The target is a DUF6973 domain-containing protein from Neisseriaceae.

Target sequence: MKFALRHPRIAIAIGSVHKDPGSTLEPNISTITSTFQLNLFPNSEFGGEGGVGNAFRHVLWQAIITREFGKDIAVKVGNSHESGEKINYSIKRNLSLDKADEMIDQLNNEIGREIALNTNRLNTKELVGLILETYKNNGFYQAERNSNGNYDVVRKRLSEKDYQNTSNILIHLDNTGAGFKIQQRRKQIRAQISARQWRR

Starting antibody Fv, with heavy (HC) and light (LC) chains each numbered sequentially: VH: EVQLVQSGAEVKKPGESLKISCKGSGYTSMSLWIGWVRQMPGKGLEWMGIIDPYNGDTRYSPSFQGQVTISADKSITTAYLQWSSLKASDTAMYYCARMGIILLLNVDWLWGQGTLVTVSS VL: DIVMTQTPLSSPVTLGQPASISCRSSQSLLYSEYFVLLSWLQQRPGQPPRLLIYEADTRASGVPDRFSGSGAGTDFTLKISRVEAEDVGVYYCMQNKQEPLTFGGGTKVEIK

Predicted complex (target, then binder):
């Protein structure tokens, strides 16, 4: 990928989703994003095509990248991740799945960048809280299957119930999206590293 | 429920100071940007500026830069519009409006009821 | 500054008939290839403004479907398919692409 060759440190910081996020003390941006999304919007309940979990994940992912590296980098990363057919963003009804999926991802990516540009003082947990509130009050883009078997791109708000549930879960997550189990595992790893250094 | 409640009507003389308020409810201060809009009698709408009450980050329309002060108190989710020395030409209706955190992408503007300011000798 | 030019200044309409309001911006309101940052506001007599349409063609929550917006680039239209008595008031276009935010001069819709 041309981006990784030009920006190797940034590409590493963004990285790919790690299968076992509790095994690392310093998760990359993609892993942090996935950890928040899965704890707040589990795939068993929110994993539908173009659904709530996907919208949240794209907004957060691009918000973190924009906060850390600026809008220009976040746009380049978002474009290289979402490559596909030519999309007319003026036509949001009766789309193929592929067009609807790319459209919602690009629209939500831009929302994430705009949130970060207006909130550059927030840590990640605070940013997630703001994103949940923005989802409730302003909505993000989702795909809905229509009666023709095609997809409509719609801007939907997070329900008050889902907002309260996710806000309650968020209280217990750290800035990497880690809950109690992962936090305890990381404490154990740190203790092992310290004991080895002391022996030296 | 999100609401913006403005302070009551004011009758003032030229040269007097004034501070009017706009209190938001139903939001945390982190998610509430408050804008101010002037409407002179029988005229259209004029954007005066915007504030983030969370950190006090304030931006003014060039037409109002130096003419008014926009400020906020995040502990009570309240924005203020303030004049140090009123002029008769400041007679207008003043609205506050919630501008969502995504100011440039979407406006889900909730408007206060307005504060009428009358400045006459 | 982006100048917003609105026509007509006044639109007297027979009850139940359509109304059409035009707005032109001095610059394209397309932002980031994805968003058209043009909104329409309604101000009923004695009331604060309320949002009707955002992103040129998307109705705000609770707005009846007799209101529709269209346009791209610099030329935009608000249509009321069948004017009702409650639609009397002044309508403003507004851009939020860049600061300062700017409004059209307003169009008064009234029943003749």
């Amino acid at each position: 990928m041309k981006f990784a060759l030009r920006h190797p440190r940034i590409a590493i910081a963004i990285g790919s989703v790690h299968k076992d996020p509790g095994s690392t003390l310093e998760p990359n941006i993609s892993t942090i994003t996935s950890t928040f999304q899965l704890n707040l919007f589990p795939n068993s309940e929110f994993g539908g095509e173009g659904g709530v979990g996907n919208a949240f994940r794209h907004v957060l992912w691009q918000a973190i990248i924009t906060r850390e590296f600026g809008k220009d980098i976040a746009v380049k990363v978002g474009n290289s991740h979402e490559s596909g057919e030519k999309i007319n963003y003026s036509i949001k009804r009766n789309l193929s799945l592929d067009k609807a999926d790319e459209m919602i991802d690009q629209l939500n990516n831009e929302i994430g960048r705009e949130i970060a540009l207006n909130t550059n003082r927030l840590n990640t947990k605070e940013l997630v809280g703001l994103i949940l509130e923005t989802y409730k009050n302003n909505g993000f883009y989702q795909a809905e299957r229509n009666s023709n078997g095609n997809y409509d791109v719609v801007r939907k708000r997070l329900s008050e119930k889902d907002y309260q549930n996710t806000s309650n879960i968020l209280i217990h997550l750290d800035n990497t999206g880690a809950g109690f189990k992962i936090q305890q595992r990381r404490k154990q790893i740190r203790a092992q590293i310290s004991a080895r250094q002391w022996r030296r | 429920e999100v609401q913006l409640v403005q302070s009551g009507a004011e009758v003032k003389k030229p040269g007097e100071s004034l501070k009017i308020s706009c209190k938001g409810s139903g939001y945390t201060s982190m998610s509430l940007w408050i804008g101010w809009v002037r409407q002179m009698p029988g005229k259209g709408l004029e954007w005066m500026g915007i504030i983030d009450p969370y950190n006090g980050d304030t931006r003014y329309s060039p037409s109002f830069q130096g003419q008014v002060t926009i400020s906020a108190d995040k502990s009570i989710t309240t924005a203020y519009l303030q004049w140090s020395s009123l002029k008769a030409s400041d007679t207008a209706m003043y609205y506050c409006a919630r501008m969502g955190i995504i100011l440039l992408l979407n406006v889900d503007w909730l408007w206060g009821q307005g504060t009428l300011v009358t400045v006459s000798s | 500054d982006i100048v917003m030019t609105q026509t007509p200044l006044s639109s007297p309409v027979t009850l139940g008939q359509p109304a059409s309001i035009s707005c032109r911006s001095s610059q394209s309101l397309l932002y980031s290839e994805y968003f058209v940052l043009l909104s329409w506001l309604q101000q009923r007599p004695g009331q604060p403004p309320r949002l009707l349409i955002y992103e040129a063609d998307t109705r705000a929550s609770g707005v009846p479907d007799r209101f529709s917006g269209s346009g791209a680039g610099t030329d935009f239209t608000l249509k009321i398919s069948r004017v009702e008595a409650e639609d009397v008031g002044v309508y403003y276009c507004m851009q939020n692409k860049q600061e300062p935010l700017t409004f059209g001069g307003g169009t008064k819709v009234e029943i003749k």

All structures and outcomes here are computed predictions; none has been measured in the lab.

## HC D108Y and LC S61W

What happens when two small polar residues become aromatics? HC D108, in CDR-H3, forms a salt bridge with target R157, which LC S61 in CDR-L2 only grazes.

The candidate is predicted to bind worse, so the starting design remains the template for further swaps. It has no reliable modelled placement, leaving the cause unclear.

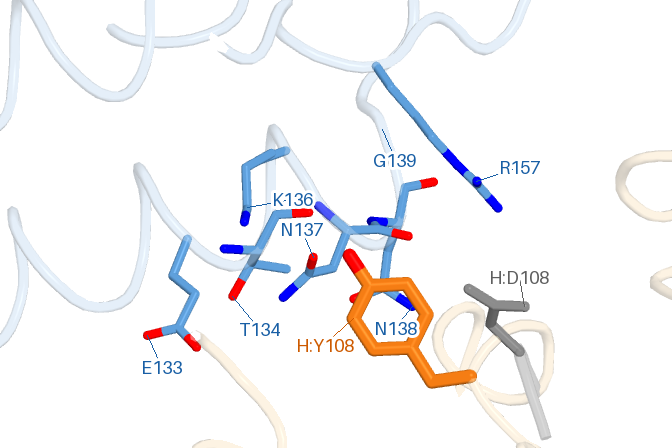
HC D108Y overlaid on the earlier pose near target N137, N138 and R157, with the old side chain gray, the new one orange and target residues blue. These views use one predicted model apiece and draw its polar contacts as dashes; the text goes by what most predictions agree on, which may be fewer bonds.

## HC M30R and HC L103P

Do residues with little contact matter? HC M30, in CDR-H1, brushes target L122 and L130, while HC L103 in CDR-H3 makes no consistent contact.

Predicted binding is improved, and both swaps enter the template. HC R30 lightly touches target E126, L130 and E133, and HC P103 still has no steady partner. Arginine may complement the acidic patch, or proline may restrain the loop, but their effects cannot be separated.

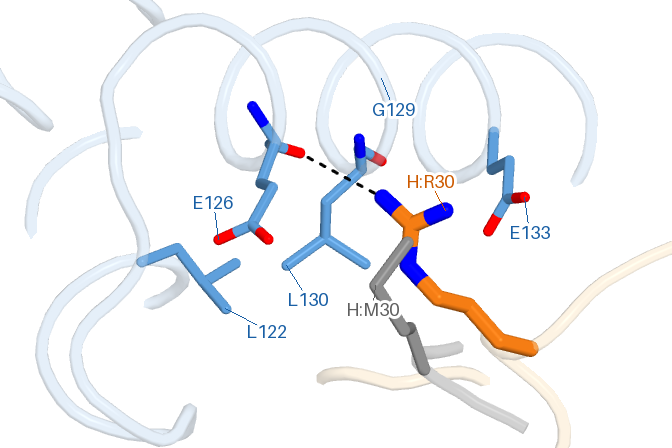
HC M30R beside target L122, E126, L130 and E133.

## HC S29N and LC F35L

How do a longer polar group in CDR-H1 and a leucine in CDR-L1 fare? HC S29 skims target E133 and N137, and LC F35 rests against target L107, E110 and Y141.

This candidate is far inferior by the score and is dropped. Its pose is uncertain. Leucine may fit less well than a flat ring, though the asparagine could also be responsible.

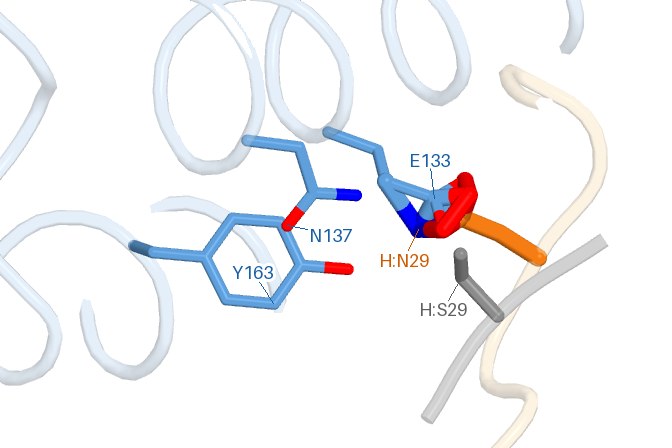
HC S29N near target E133, N137 and Y163.

## HC R30Y

What does tyrosine do in place of arginine? In the template, HC R30 makes glancing contact with target E126, L130 and E133.

Predicted binding is reduced, so arginine stays. No dependable pose emerges, but this lone swap shows that the position matters. A flexible, positive side chain plausibly suits the two glutamates better than a neutral ring.

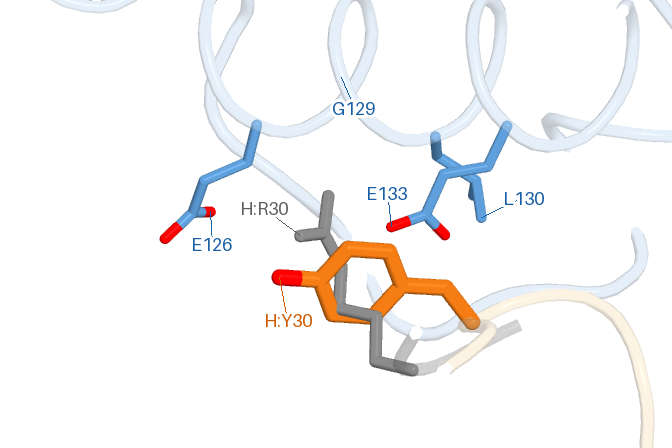
HC R30Y overlaid on the earlier pose, beside target E126, L130 and E133.

## HC I102T and HC D108L

What if CDR-H3 gains a hydroxyl and gives up a charge? HC I102 just reaches target E114 in this template, and HC D108 pairs with target R157.

The swaps are predicted to destabilize the complex greatly, and neither is kept. Without a trustworthy structure, the loss cannot be traced to either one.

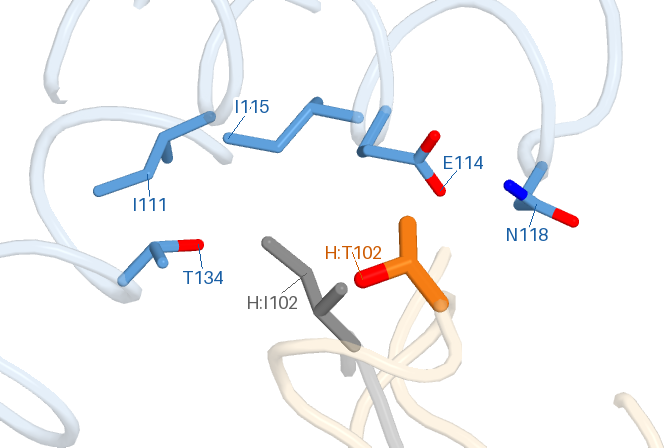
HC I102T near target E114, I115 and N118.

## HC L104I

Does moving a side chain's branch point make a difference? HC L104, in CDR-H3, has no lasting contact with the target.

The candidate is predicted to bind better and becomes the template. HC I104 now lies against target helix residues E110, I111 and E114, and a backbone hydrogen bond links it to target R155. Isoleucine branches closer to the backbone than leucine, which may favor a loop shape that meets the helix.

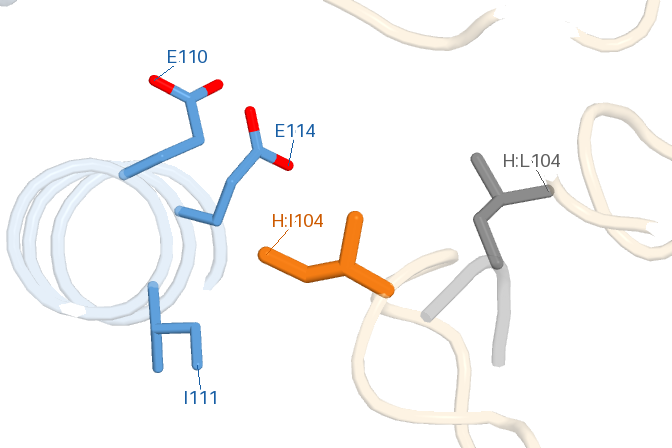
HC L104I by target E110, I111 and E114, with the old binder overlaid on the new pose.

## HC I102N and LC F35Y

What comes of adding polar groups at two packing positions? HC I102 now sits against target E114, I115 and N118, and LC F35 against target L107, E110 and Y141.

Predicted binding is sharply reduced, and the template stands. The candidate cannot be placed with confidence. Burying an amide or hydroxyl without a hydrogen-bond partner is costly, which could apply at either site.

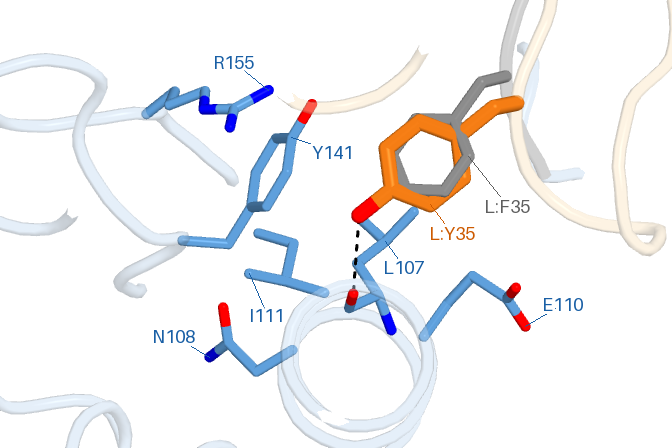
LC F35Y among target L107, E110 and Y141.

## LC Y34E and LC E55D

How does the light chain respond to adding one acid and shortening another? LC Y34, in CDR-L1, covers target Y89, Q106, L107 and E110. LC E55, in CDR-L2, makes a hydrogen bond to target Y141 and a salt bridge with target R155.

The candidate is predicted to bind much worse and is set aside. With no clear pose, the reasons are tentative: the new glutamate may repel target E110, and aspartate may be too short to reach both partners.

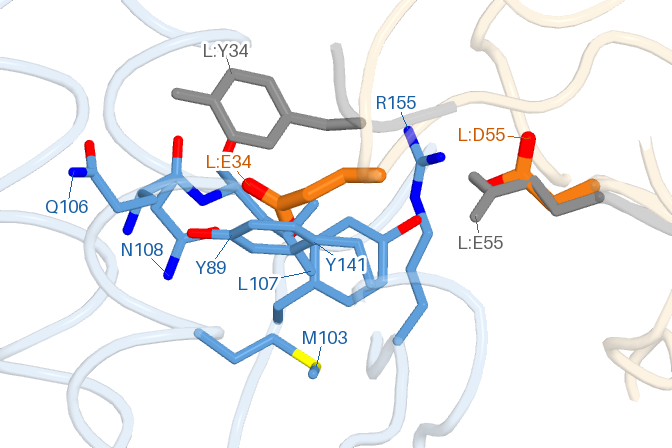
LC Y34E and E55D overlaid on the earlier pose, near target Y89, L107, Y141 and R155.

## HC I102T and LC Y34M

What does threonine do when paired with a light-chain methionine? HC I102 contacts target E114, I115 and N118, while LC Y34 contacts target Y89, Q106, L107 and E110.

This pair is superior by the score, and both swaps carry forward. HC T102 retains target E114 and N118, and LC M34 retains target Y89, L107 and E110. Neither adds a partner, so the contacts do not explain the gain, although flexible methionine may fit more comfortably. HC I102T has now appeared in both a loss and a gain, a reminder that pairs say little about one member.

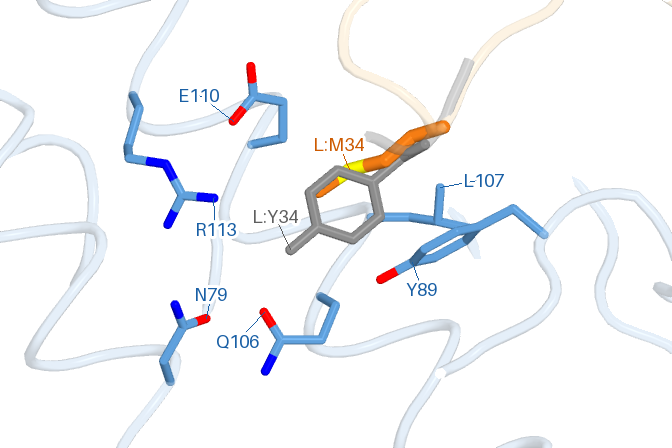
LC Y34M beside target Y89, Q106, L107 and E110.

## HC T102I and HC V107S

What if isoleucine returns while a CDR-H3 valine becomes serine? HC T102 leans on target E114 and N118, and HC V107 has no regular target partner.

The swaps are predicted to stabilize the complex and join the template. HC I102 touches the same residues as threonine did, and HC S107 makes no steady contact. The benefit might come from fuller nonpolar packing or from a change within the loop itself.

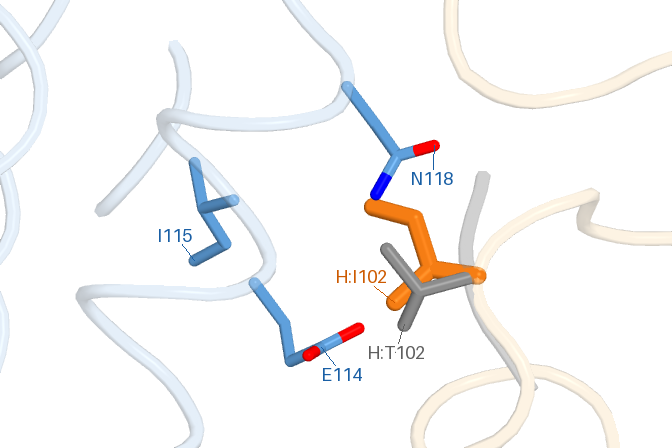
HC T102I near target E114, I115 and N118.

## LC M34R and LC F35M

How do arginine and methionine fare side by side in CDR-L1? LC M34 meets target Y89, L107 and E110, and LC F35 meets target L107, E110 and Y141.

Predicted binding is greatly reduced, so the template is retained. LC R34 forms salt bridges with target E82 and E110 and a hydrogen bond to target N79, but sits near the positive target R113. LC M35 keeps the ring's partners.

The pose also shifts: HC I102 gains target I115, while HC I104 loses its packing with target E110 and I111 and its backbone bond to target R155. Repulsion and a disturbed fit may outweigh the new salt bridges.

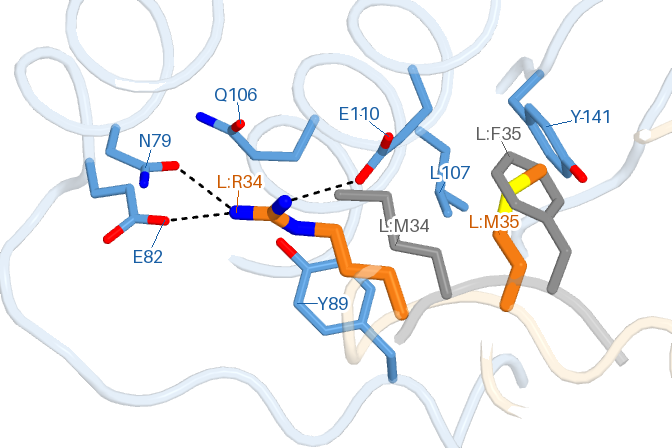
LC M34R and F35M among target N79, E82, Y89, E110 and Y141.

## HC L105W and HC D108M

What follows from enlarging one CDR-H3 residue and neutralizing another? HC L105 lies against target T134 and N138, with a backbone hydrogen bond to the latter. HC D108 holds its salt bridge with target R157.

The candidate is predicted to bind better and takes over as the template. HC W105 spans target I111, I115, T134, N138 and F140, without the backbone bond, while HC M108 has no stable contact. HC S31 gains packing with target E133 and T134 and a hydrogen bond to target N137, though HC I104 loses its close packing on the helix.

The broad indole probably covers enough hydrophobic surface to offset these losses, but it is not tested alone.

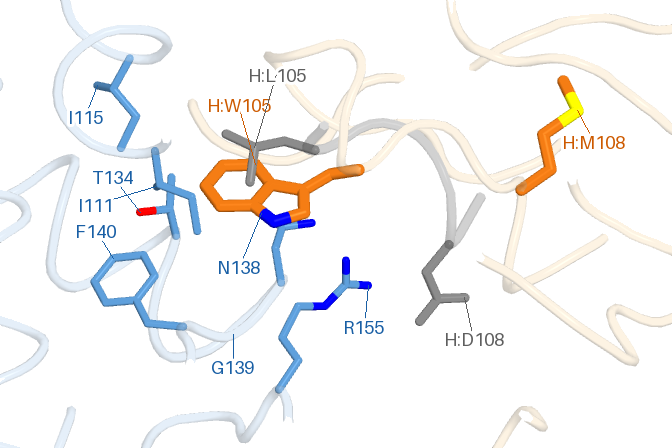
HC L105W and D108M with target I111, I115, T134, N138 and F140.

## HC W109Y and LC M34W

What if the heavy chain gives up a tryptophan and the light chain acquires one? HC W109 grazes target N137 and N138, and LC M34 now rests on target Y89, Q106, L107 and E110.

The result is inferior by the score and is not kept. LC W34 has the same partners as methionine, and HC Y109 brushes target N137 and R157. Elsewhere, packing is lost between HC S31 and target E133, and between HC I101 and target T134, suggesting an indirect cost to the heavy chain's fit.

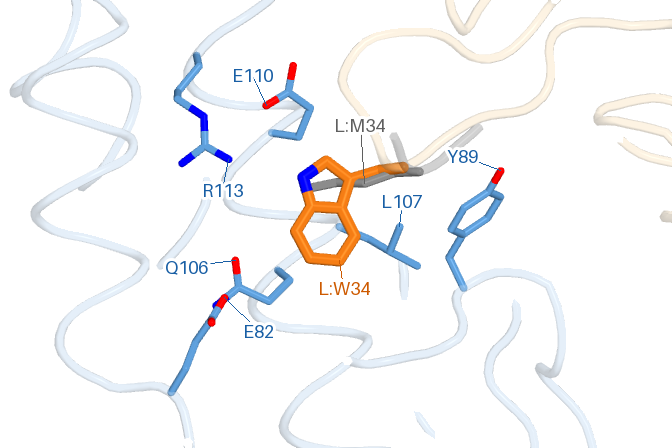
LC M34W beside target Y89, Q106, L107 and E110.

## HC I104K and LC M34F

How do lysine in CDR-H3 and phenylalanine in CDR-L1 combine? HC I104 now only skims target I111, E114, Y141 and R155, while LC M34 covers target Y89, Q106, L107 and E110.

The pair is predicted to destabilize the complex severely and is discarded. No convincing pose is available. Lysine may be poorly suited beside target I111 and R155, or the rigid ring may fit less well than methionine.

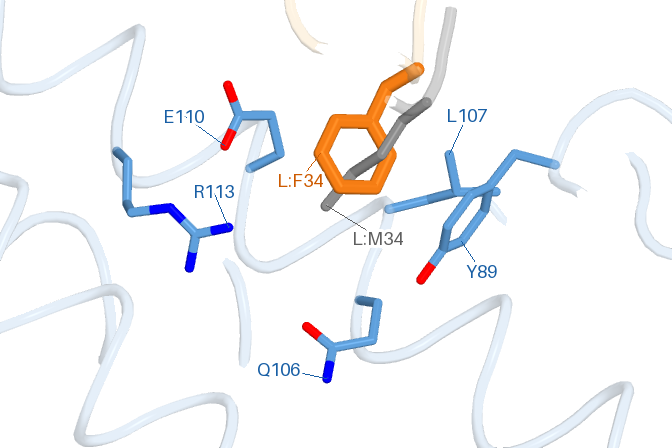
LC M34F near target Y89, Q106, L107 and E110.

## What the predictions favor

The best design is the template formed by HC L105W and D108M, and it is far superior to the start by the score. It also carries HC M30R, L103P, L104I and V107S, plus LC Y34M.

Final sequence: VH: EVQLVQSGAEVKKPGESLKISCKGSGYTSRSLWIGWVRQMPGKGLEWMGIIDPYNGDTRYSPSFQGQVTISADKSITTAYLQWSSLKASDTAMYYCARMGIIPIWNSMWLWGQGTLVTVSS VL: DIVMTQTPLSSPVTLGQPASISCRSSQSLLYSEMFVLLSWLQQRPGQPPRLLIYEADTRASGVPDRFSGSGAGTDFTLKISRVEAEDVGVYYCMQNKQEPLTFGGGTKVEIK

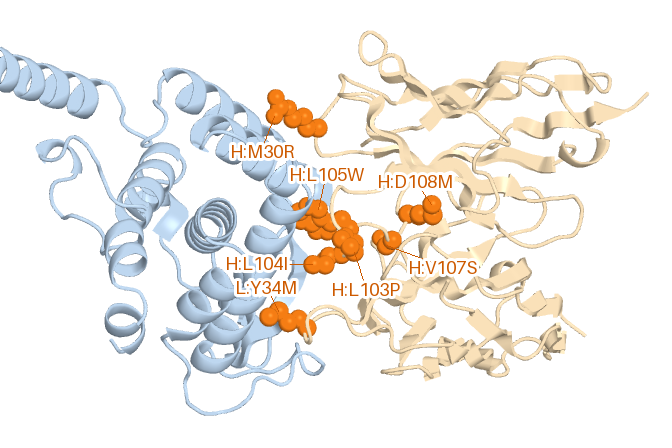
The final complex, with the target pale blue, the binder pale orange and side chains that differ from the start as orange spheres.

In CDR-H3, the predictions favor nonpolar side chains: HC W105 over target I111, I115 and F140, HC I101 on target L130 and T134, and HC I102 on target E114 and N118. In CDR-H1, the small polar HC S29 and S31 supply hydrogen bonds around target E133 and N137. The cleanest evidence comes from single swaps, which favor isoleucine over leucine at HC 104 and arginine over tyrosine at HC 30.

On the light chain, the favored arrangement puts flexible LC M34 and aromatic LC F35 against target L107 and E110. LC Y31 and S32 hydrogen-bond to target E114 and E110, respectively, and the long acidic LC E55 reaches target Y141 and R155. The salt bridge to target R157 is dispensable, at least alongside HC W105.

The cautions are less certain because they come from paired swaps. The predictions disfavor replacing LC M34 with a charge or a large ring, altering LC F35, shortening LC E55, and placing asparagine at HC 102 or lysine at HC 104.